Our target is a Uma2 family endonuclease from Lentzea, a protein with the restriction endonuclease fold, and the sequence we use may be just one domain of it. The site combines one face of a helix with neighboring strands and loops.

Here is the target: MVITTLAGYDAMSEDDCRRHELVDGELVEMPPRTPRHQRALMMLTNQLDEQLPAGLRVVHSFDVLLKDGSWPLMRKPDVVVASIRAFRDEVTRFDAADVALVVEIMSEESEDVDLRIKLREYAAAGIPNYWIIALDGPAAMAAYSLADGWYELAEGGTGTLDVVGPSPMTLNLDELIR

And here is the starting minibinder, 70 residues long: MTKKERLELAIPETPSTYRALVKALKDEYKKLEKEGASDEALEAVRSANDDVNVATYKTLMSLWRQLARA

Modelled complex:
Amino acid sequence: MVITTLAGYDAMSEDDCRRHELVDGELVEMPPRTPRHQRALMMLTNQLDEQLPAGLRVVHSFDVLLKDGSWPLMRKPDVVVASIRAFRDEVTRFDAADVALVVEIMSEESEDVDLRIKLREYAAAGIPNYWIIALDGPAAMAAYSLADGWYELAEGGTGTLDVVGPSPMTLNLDELIR
Amino acid sequence: MTKKERLELAIPETPSTYRALVKALKDEYKKLEKEGASDEALEAVRSANDDVNVATYKTLMSLWRQLARA
Repeated sequence: MVITTLAGYDAMSEDDCRRHELVDGELVEMPPRTPRHQRALMMLTNQLDEQLPAGLRVVHSFDVLLKDGSWPLMRKPDVVVASIRAFRDEVTRFDAADVALVVEIMSEESEDVDLRIKLREYAAAGIPNYWIIALDGPAAMAAYSLADGWYELAEGGTGTLDVVGPSPMTLNLDELIR
Repeated sequence: MTKKERLELAIPETPSTYRALVKALKDEYKKLEKEGASDEALEAVRSANDDVNVATYKTLMSLWRQLARA
């Protein structure tokens, strides 16, 4: 087993980085995205971009460093909302401390293990808001918020959904599968 | 189930049972941590909370989708 350091990850080509996550020092190849997933990603990013306050900005498929050190953990969430101050020239990743929301759009093959692992990982990194979206029509979302280091399910449903974090907004989940 | 009943279930609040259980687990974790409990004991409580969150997610996602189709 070869352990990949942050320096080693940073030395990889952009194409290789785009296709991987770094999970406790192990490079893990990400599955290809379907058009359905990519379209949902685009539609959600647009809704966020229209409603986020000044000071927060949305990107998609961008590295977030959750844990550094000898066994680094870097995830590439489907959507990331971060402080505008994190958008420095030349950055290739965000520190979790600058991230207000991560979103995962689940495939049918995403399993309980991935759900359990990521709930723990994002909470341990201190990310205040985590949304999980399933696209099997109708689209549904569960919105977790961080309280004292633990995620608690705060909002959820189908159709039109109001959320409080990362800022008050209204999502149209049906648009994600259109 | 009626539209009204479905809307009440779709309010973003989770069931009262979920909220009570999560609070109890968090309180137990804090108590054990203050008492200097082993890492194994703390992990057991944290793991139980993970299980609660996974089970609640699966149940509510299924329910919300079924209600929307009805």

The binder meets the site with two helices, the second lying along it. Every residue I mention numbered above 100 is the target's, and the rest are the binder's. The structures are computed, and each effect comes from comparing how a prediction model scores the interfaces, so nothing here is measured. A script picks the swaps and applies them to the best design so far, which I'll call the incumbent.

We begin with E43→M, on the second helix, where the glutamate forms a salt bridge with the target's R120. Predicted binding is unchanged. Methionine finds no lasting partner, which suggests that this bridge is dispensable. We keep the starting design.

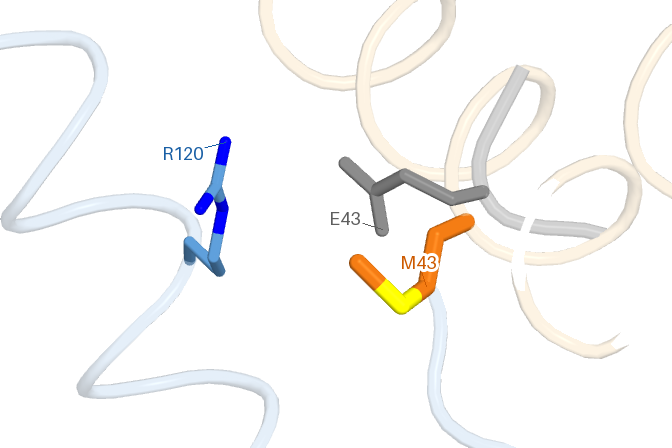
E43→M beside the target's R120, with the old side chain gray, the new one orange and target residues blue. Dashes in these pictures mark polar contacts in a single prediction; the text goes by what most predictions agree on, which may be fewer bonds.

Now take L25→K + Y29→M + E43→A + V45→N. Y29 rests against W150, L25 and V45 graze it, and E43 pairs with R120. Predicted affinity decreases. M29 still meets W150 and N45 brushes it, but K25 and A43 hold nothing. Since the bridge seemed dispensable, I suspect the less hydrophobic surroundings of the tryptophan, though the swaps can't be separated.

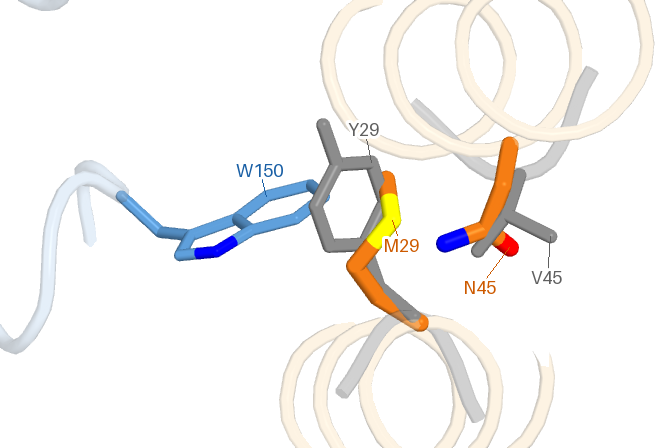
Y29→M and V45→N around the target's W150.

N53→Q lengthens a side chain midway along the second helix. The asparagine hydrogen bonds to the backbone of Y151, and both leans on and bonds with Y144. This design is superior by the score and becomes the incumbent. Glutamine keeps the Y151 bond and releases Y144, while M61 and W64 gain A142, and R65 bonds to the backbone of A134. The extra reach may let the far end of the helix settle more closely.

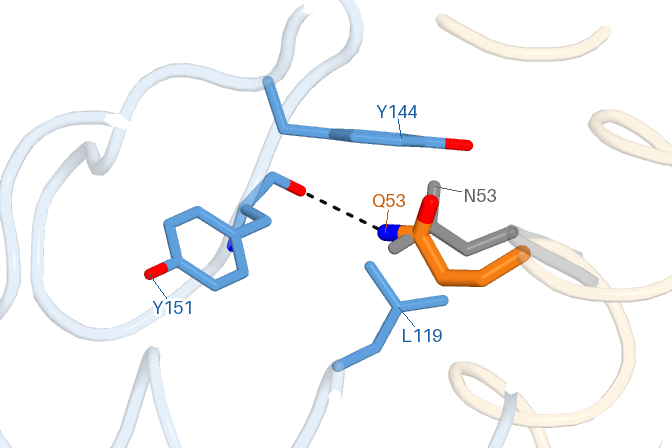
N53→Q with the target's L119, Y144 and Y151.

At that end we try R65→Q. The arginine lies against A134, D136 and P138, bonding to their backbones. The swap is predicted to be harmless, without displacing the incumbent. Glutamine retains the bonds to D136 and P138 and reaches A140, so hydrogen bonding may matter more here than charge.

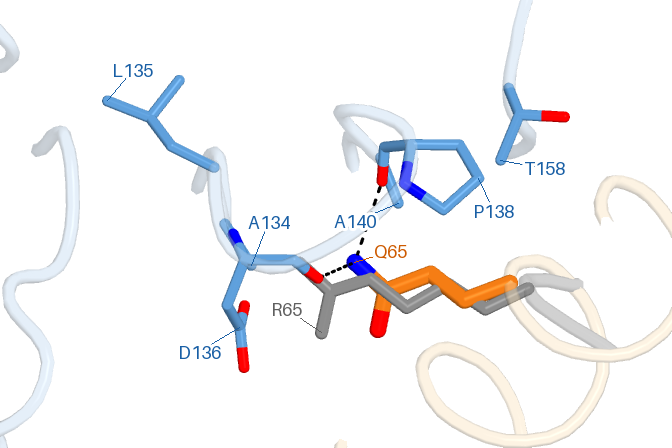
R65→Q near the target's A134, D136, P138 and A140.

Next comes Y18→F + N49→H + D51→N + V54→M. Y18, on the first helix, touches E152 and L153 and bonds to the latter's backbone. N49 meets W150, D51 pairs with R116, and V54 sits against D112, L115 and R116. Predicted affinity is lower. H49 keeps W150, but F18 lets go, N51 loses the salt bridge, and M54 drops D112. Removing a hydroxyl and a charge could contribute, but neither is tested alone.

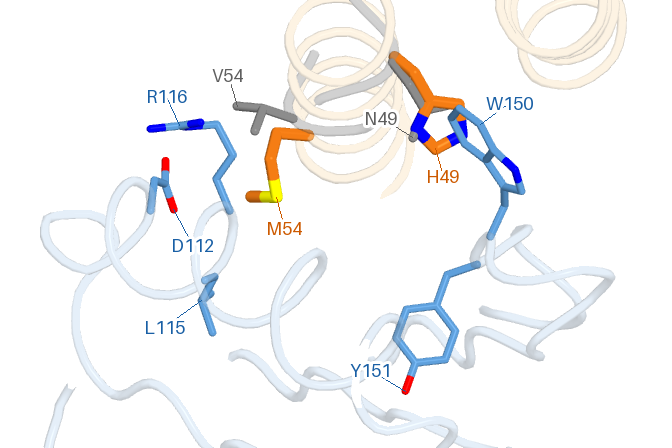
V54→M and N49→H with the target's D112, L115, R116 and W150.

What about R46→A? This arginine lies on W150 and bonds to the backbone of G149. Predicted affinity holds level, and the incumbent stays. Alanine only skims R120 and W150, so the long side chain apparently adds little on balance.

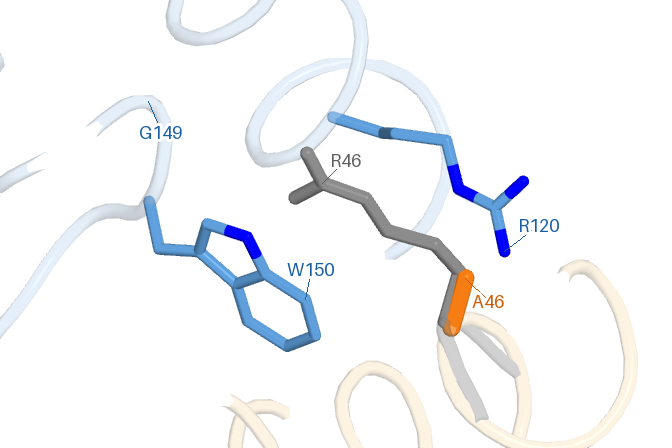
R46→A beside the target's R120, G149 and W150.

L60→M + R69→L alters the end of the second helix, where L60 grazes L153 and R69 bonds to the backbone of G137. Predicted affinity increases, and both swaps enter the incumbent. M60 remains marginal, while L69 settles against P138. Leucine on a proline ring is a plausible hydrophobic gain, though the credit belongs to the pair.

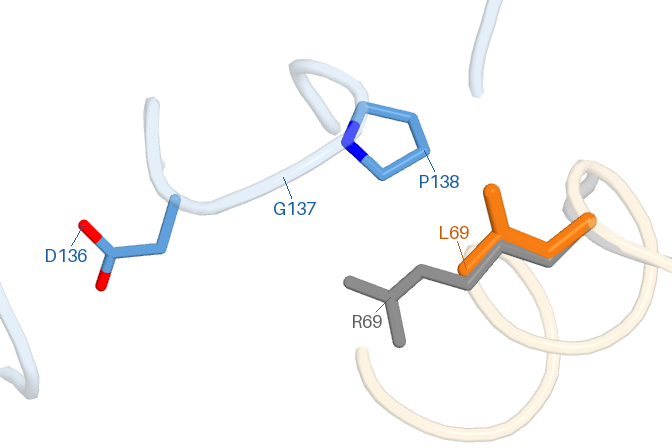
R69→L at the target's D136, G137 and P138.

With W64→T, we change a residue that spans A142, L153, G156 and G157. Predicted binding is reduced, so the tryptophan stays. Threonine touches A140 and T158 instead, and Y18 loses its contacts. Glycines leave a strand's backbone exposed, and a broad ring probably covers that surface as a small side chain cannot.

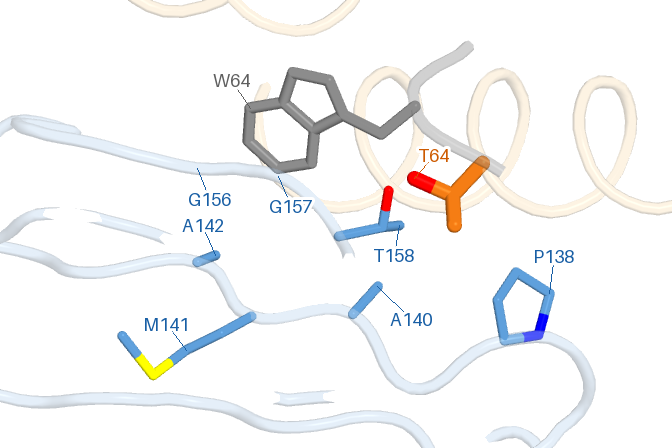
W64→T with the target's A140, A142, G156, G157 and T158.

Consider L25→H + Y57→F. L25 is at the fringe of W150, and Y57 nestles among L115, I132 and A142. The score puts this design level with the incumbent, which remains. H25 now rests on W150 and F57 adds M106, but the bridges from D50 to R116 and K58 to D112 disappear. Gains and losses may cancel.

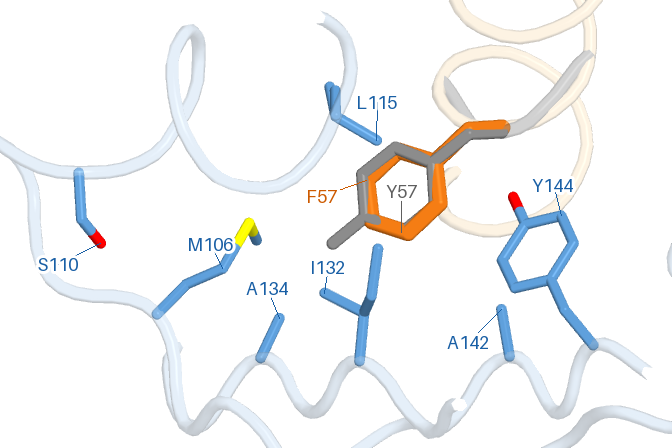
Y57→F among the target's M106, L115, I132 and A142.

Then we have Y57→F alone, from that same seat among L115, I132 and A142. Predicted binding is unchanged, and tyrosine stays. Phenylalanine again adds M106, while D50 loosens from the target's arginines. This greasy pocket seems not to need the hydroxyl.

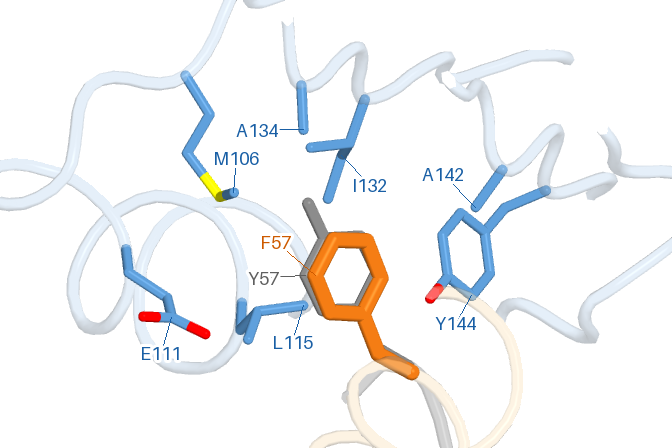
Y57→F with the target's M106, L115, I132 and A142.

In Y29→F + V45→E + D50→Q + L69→M, Y29 lies on W150, V45 brushes it, D50 bridges R116 and R120, and L69 covers P138. The combination is predicted to be harmful. F29 and E45 keep similar contacts, Q50 trades salt bridges for hydrogen bonds, M69 hardly reaches P138, and Y18 disengages. Weaker charge pairing or poorer cover of the proline could be involved, but we can't assign blame.

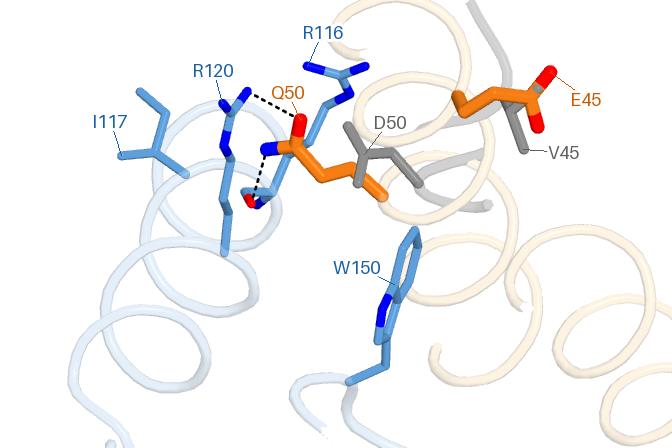
D50→Q and V45→E near the target's R116, R120 and W150.

R46→A + Y57→F combines two familiar swaps, one at the residue on W150 and one in the pocket of L115, I132 and A142. Predicted affinity is about the same, and neither is adopted. A46 makes only glancing contact and F57 picks up M106, suggesting that each is tolerated together much as it is alone.

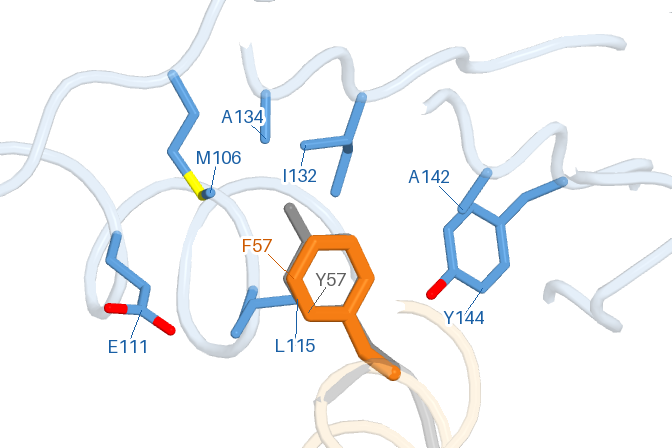
Y57→F beside the target's M106, L115, I132 and A142.

Now D51→Y + Q53→L + W64→F + L69→Y. D51 pairs with R116, Q53 touches L119 and bonds to Y151, W64 covers the glycine patch, and L69 meets P138. This design is inferior by the score. Y51 leans on R116 without a bridge, and L53 gains packing but forfeits the Y151 bond. F64 keeps the glycines but loses A142 and L153, while Y69 finds no partner. Added hydrophobic contact apparently fails to repay these losses.

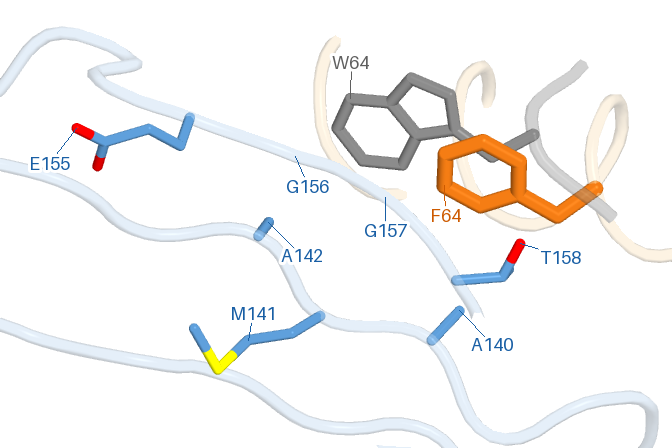
W64→F over the target's A140, A142, G156, G157 and T158.

In V22→A + R46→H, the valine just reaches E152 and the arginine rests on W150. Predicted affinity neither rises nor falls, and the incumbent stands. A22 loses touch, while H46 meets R120 and W150. Y18 also lets go here, so its departure alone probably doesn't explain the earlier setbacks.

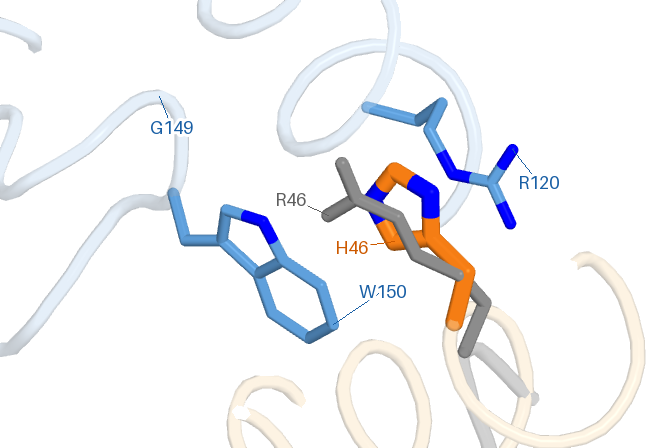
R46→H with the target's R120, G149 and W150.

We turn to S47→D + Y57→A + M61→P + R65→E. S47 skims R116 and R120, Y57 fills its pocket, M61 lies on A140 and M141, and R65 bonds along A134, D136 and P138. Predicted affinity is far lower. D47 gains a bridge to R120, but A57 scarcely reaches the target, P61 holds nothing, and E65 bonds to T158 instead. An emptied pocket and a helix-disrupting proline are likely causes, though neither is isolated.

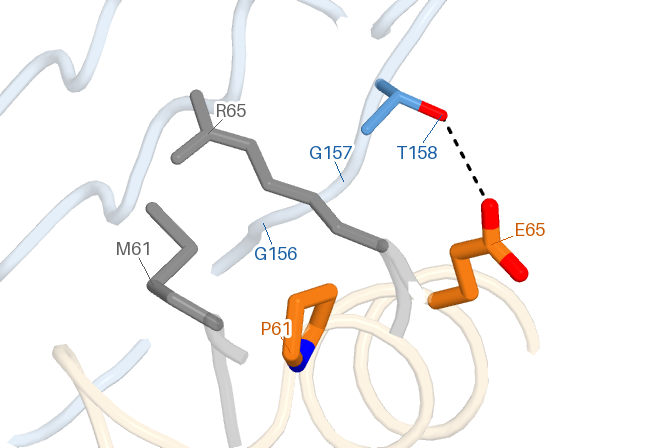
R65→E and M61→P near the target's G156, G157 and T158, with the old binder laid onto the new pose.

D50→Y replaces the aspartate that bridges R116 and R120. The swap is predicted to be harmless, though it isn't carried forward. Tyrosine lies against both arginines and L119. Aromatic rings pair well with arginine, so that packing may make up for the missing charge.

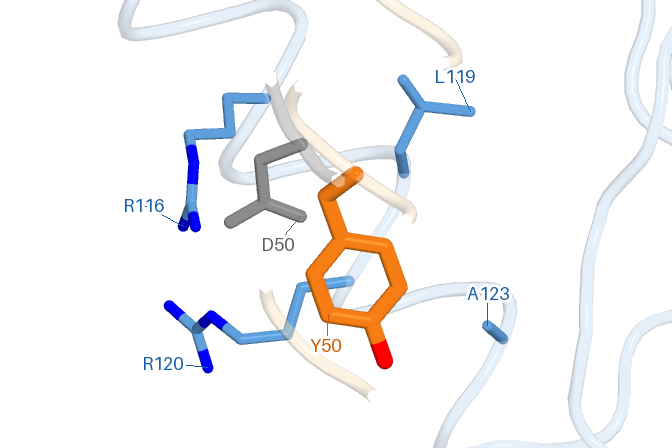
D50→Y among the target's R116, L119 and R120.

Take S16→K + L25→H + Y57→F + R65→Q. S16 has no stable contact, L25 brushes W150, Y57 occupies the pocket, and R65 bonds along A134, D136 and P138. Predicted binding is improved, and this becomes the incumbent. K16 touches nothing, H25 stays peripheral, F57 adds M106 and Y144, and Q65 bonds to D136 and P138 while meeting A140. The swaps at 25, 57 and 65 were neutral in earlier settings, and K16 is never tested alone, so the contacts don't tell us why the combination helps.

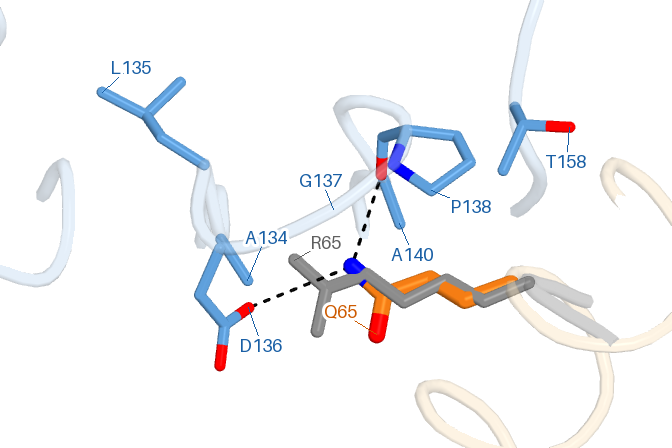
R65→Q with the target's A134, D136, P138 and A140.

That design is the best overall, carrying S16→K + L25→H + N53→Q + Y57→F + L60→M + R65→Q + R69→L. Its interface is confidently modelled, and its predicted affinity is far higher than at the start.

Here is its sequence: MTKKERLELAIPETPKTYRALVKAHKDEYKKLEKEGASDEALEAVRSANDDVQVATFKTMMSLWQQLALA

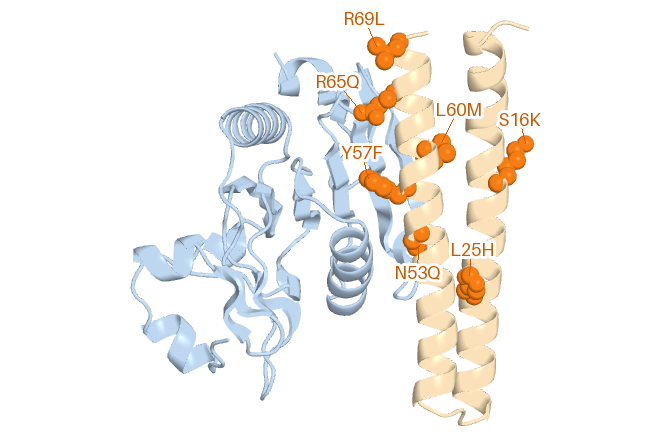
The final complex, with the target pale blue, the binder pale orange and side chains that differ from the start as orange spheres.

So what does this target want? The predictions favor a second helix with tryptophan at 64 over G156 and G157, and glutamine at 53 bonding to the backbone of Y151. Those preferences have single swaps behind them. They also favor an aromatic ring at 57 against L115, I132 and A142, with or without a hydroxyl, and, less certainly, methionine at 61 on A140 and M141 and leucine at 69 on P138.

Position 65 accepts arginine or glutamine, both of which hydrogen bond to the D136 loop. Facing R116 and R120, position 50 takes aspartate or tyrosine, while 43 and 46 look forgiving. Y29 on W150 and D51 on R116 are sensible to keep, although they change only in groups. What the predictions discourage is a small residue at 64 and, on evidence from combined swaps, hollowing out 57, putting proline into the helix, or making the surroundings of W150 more polar at several positions at once.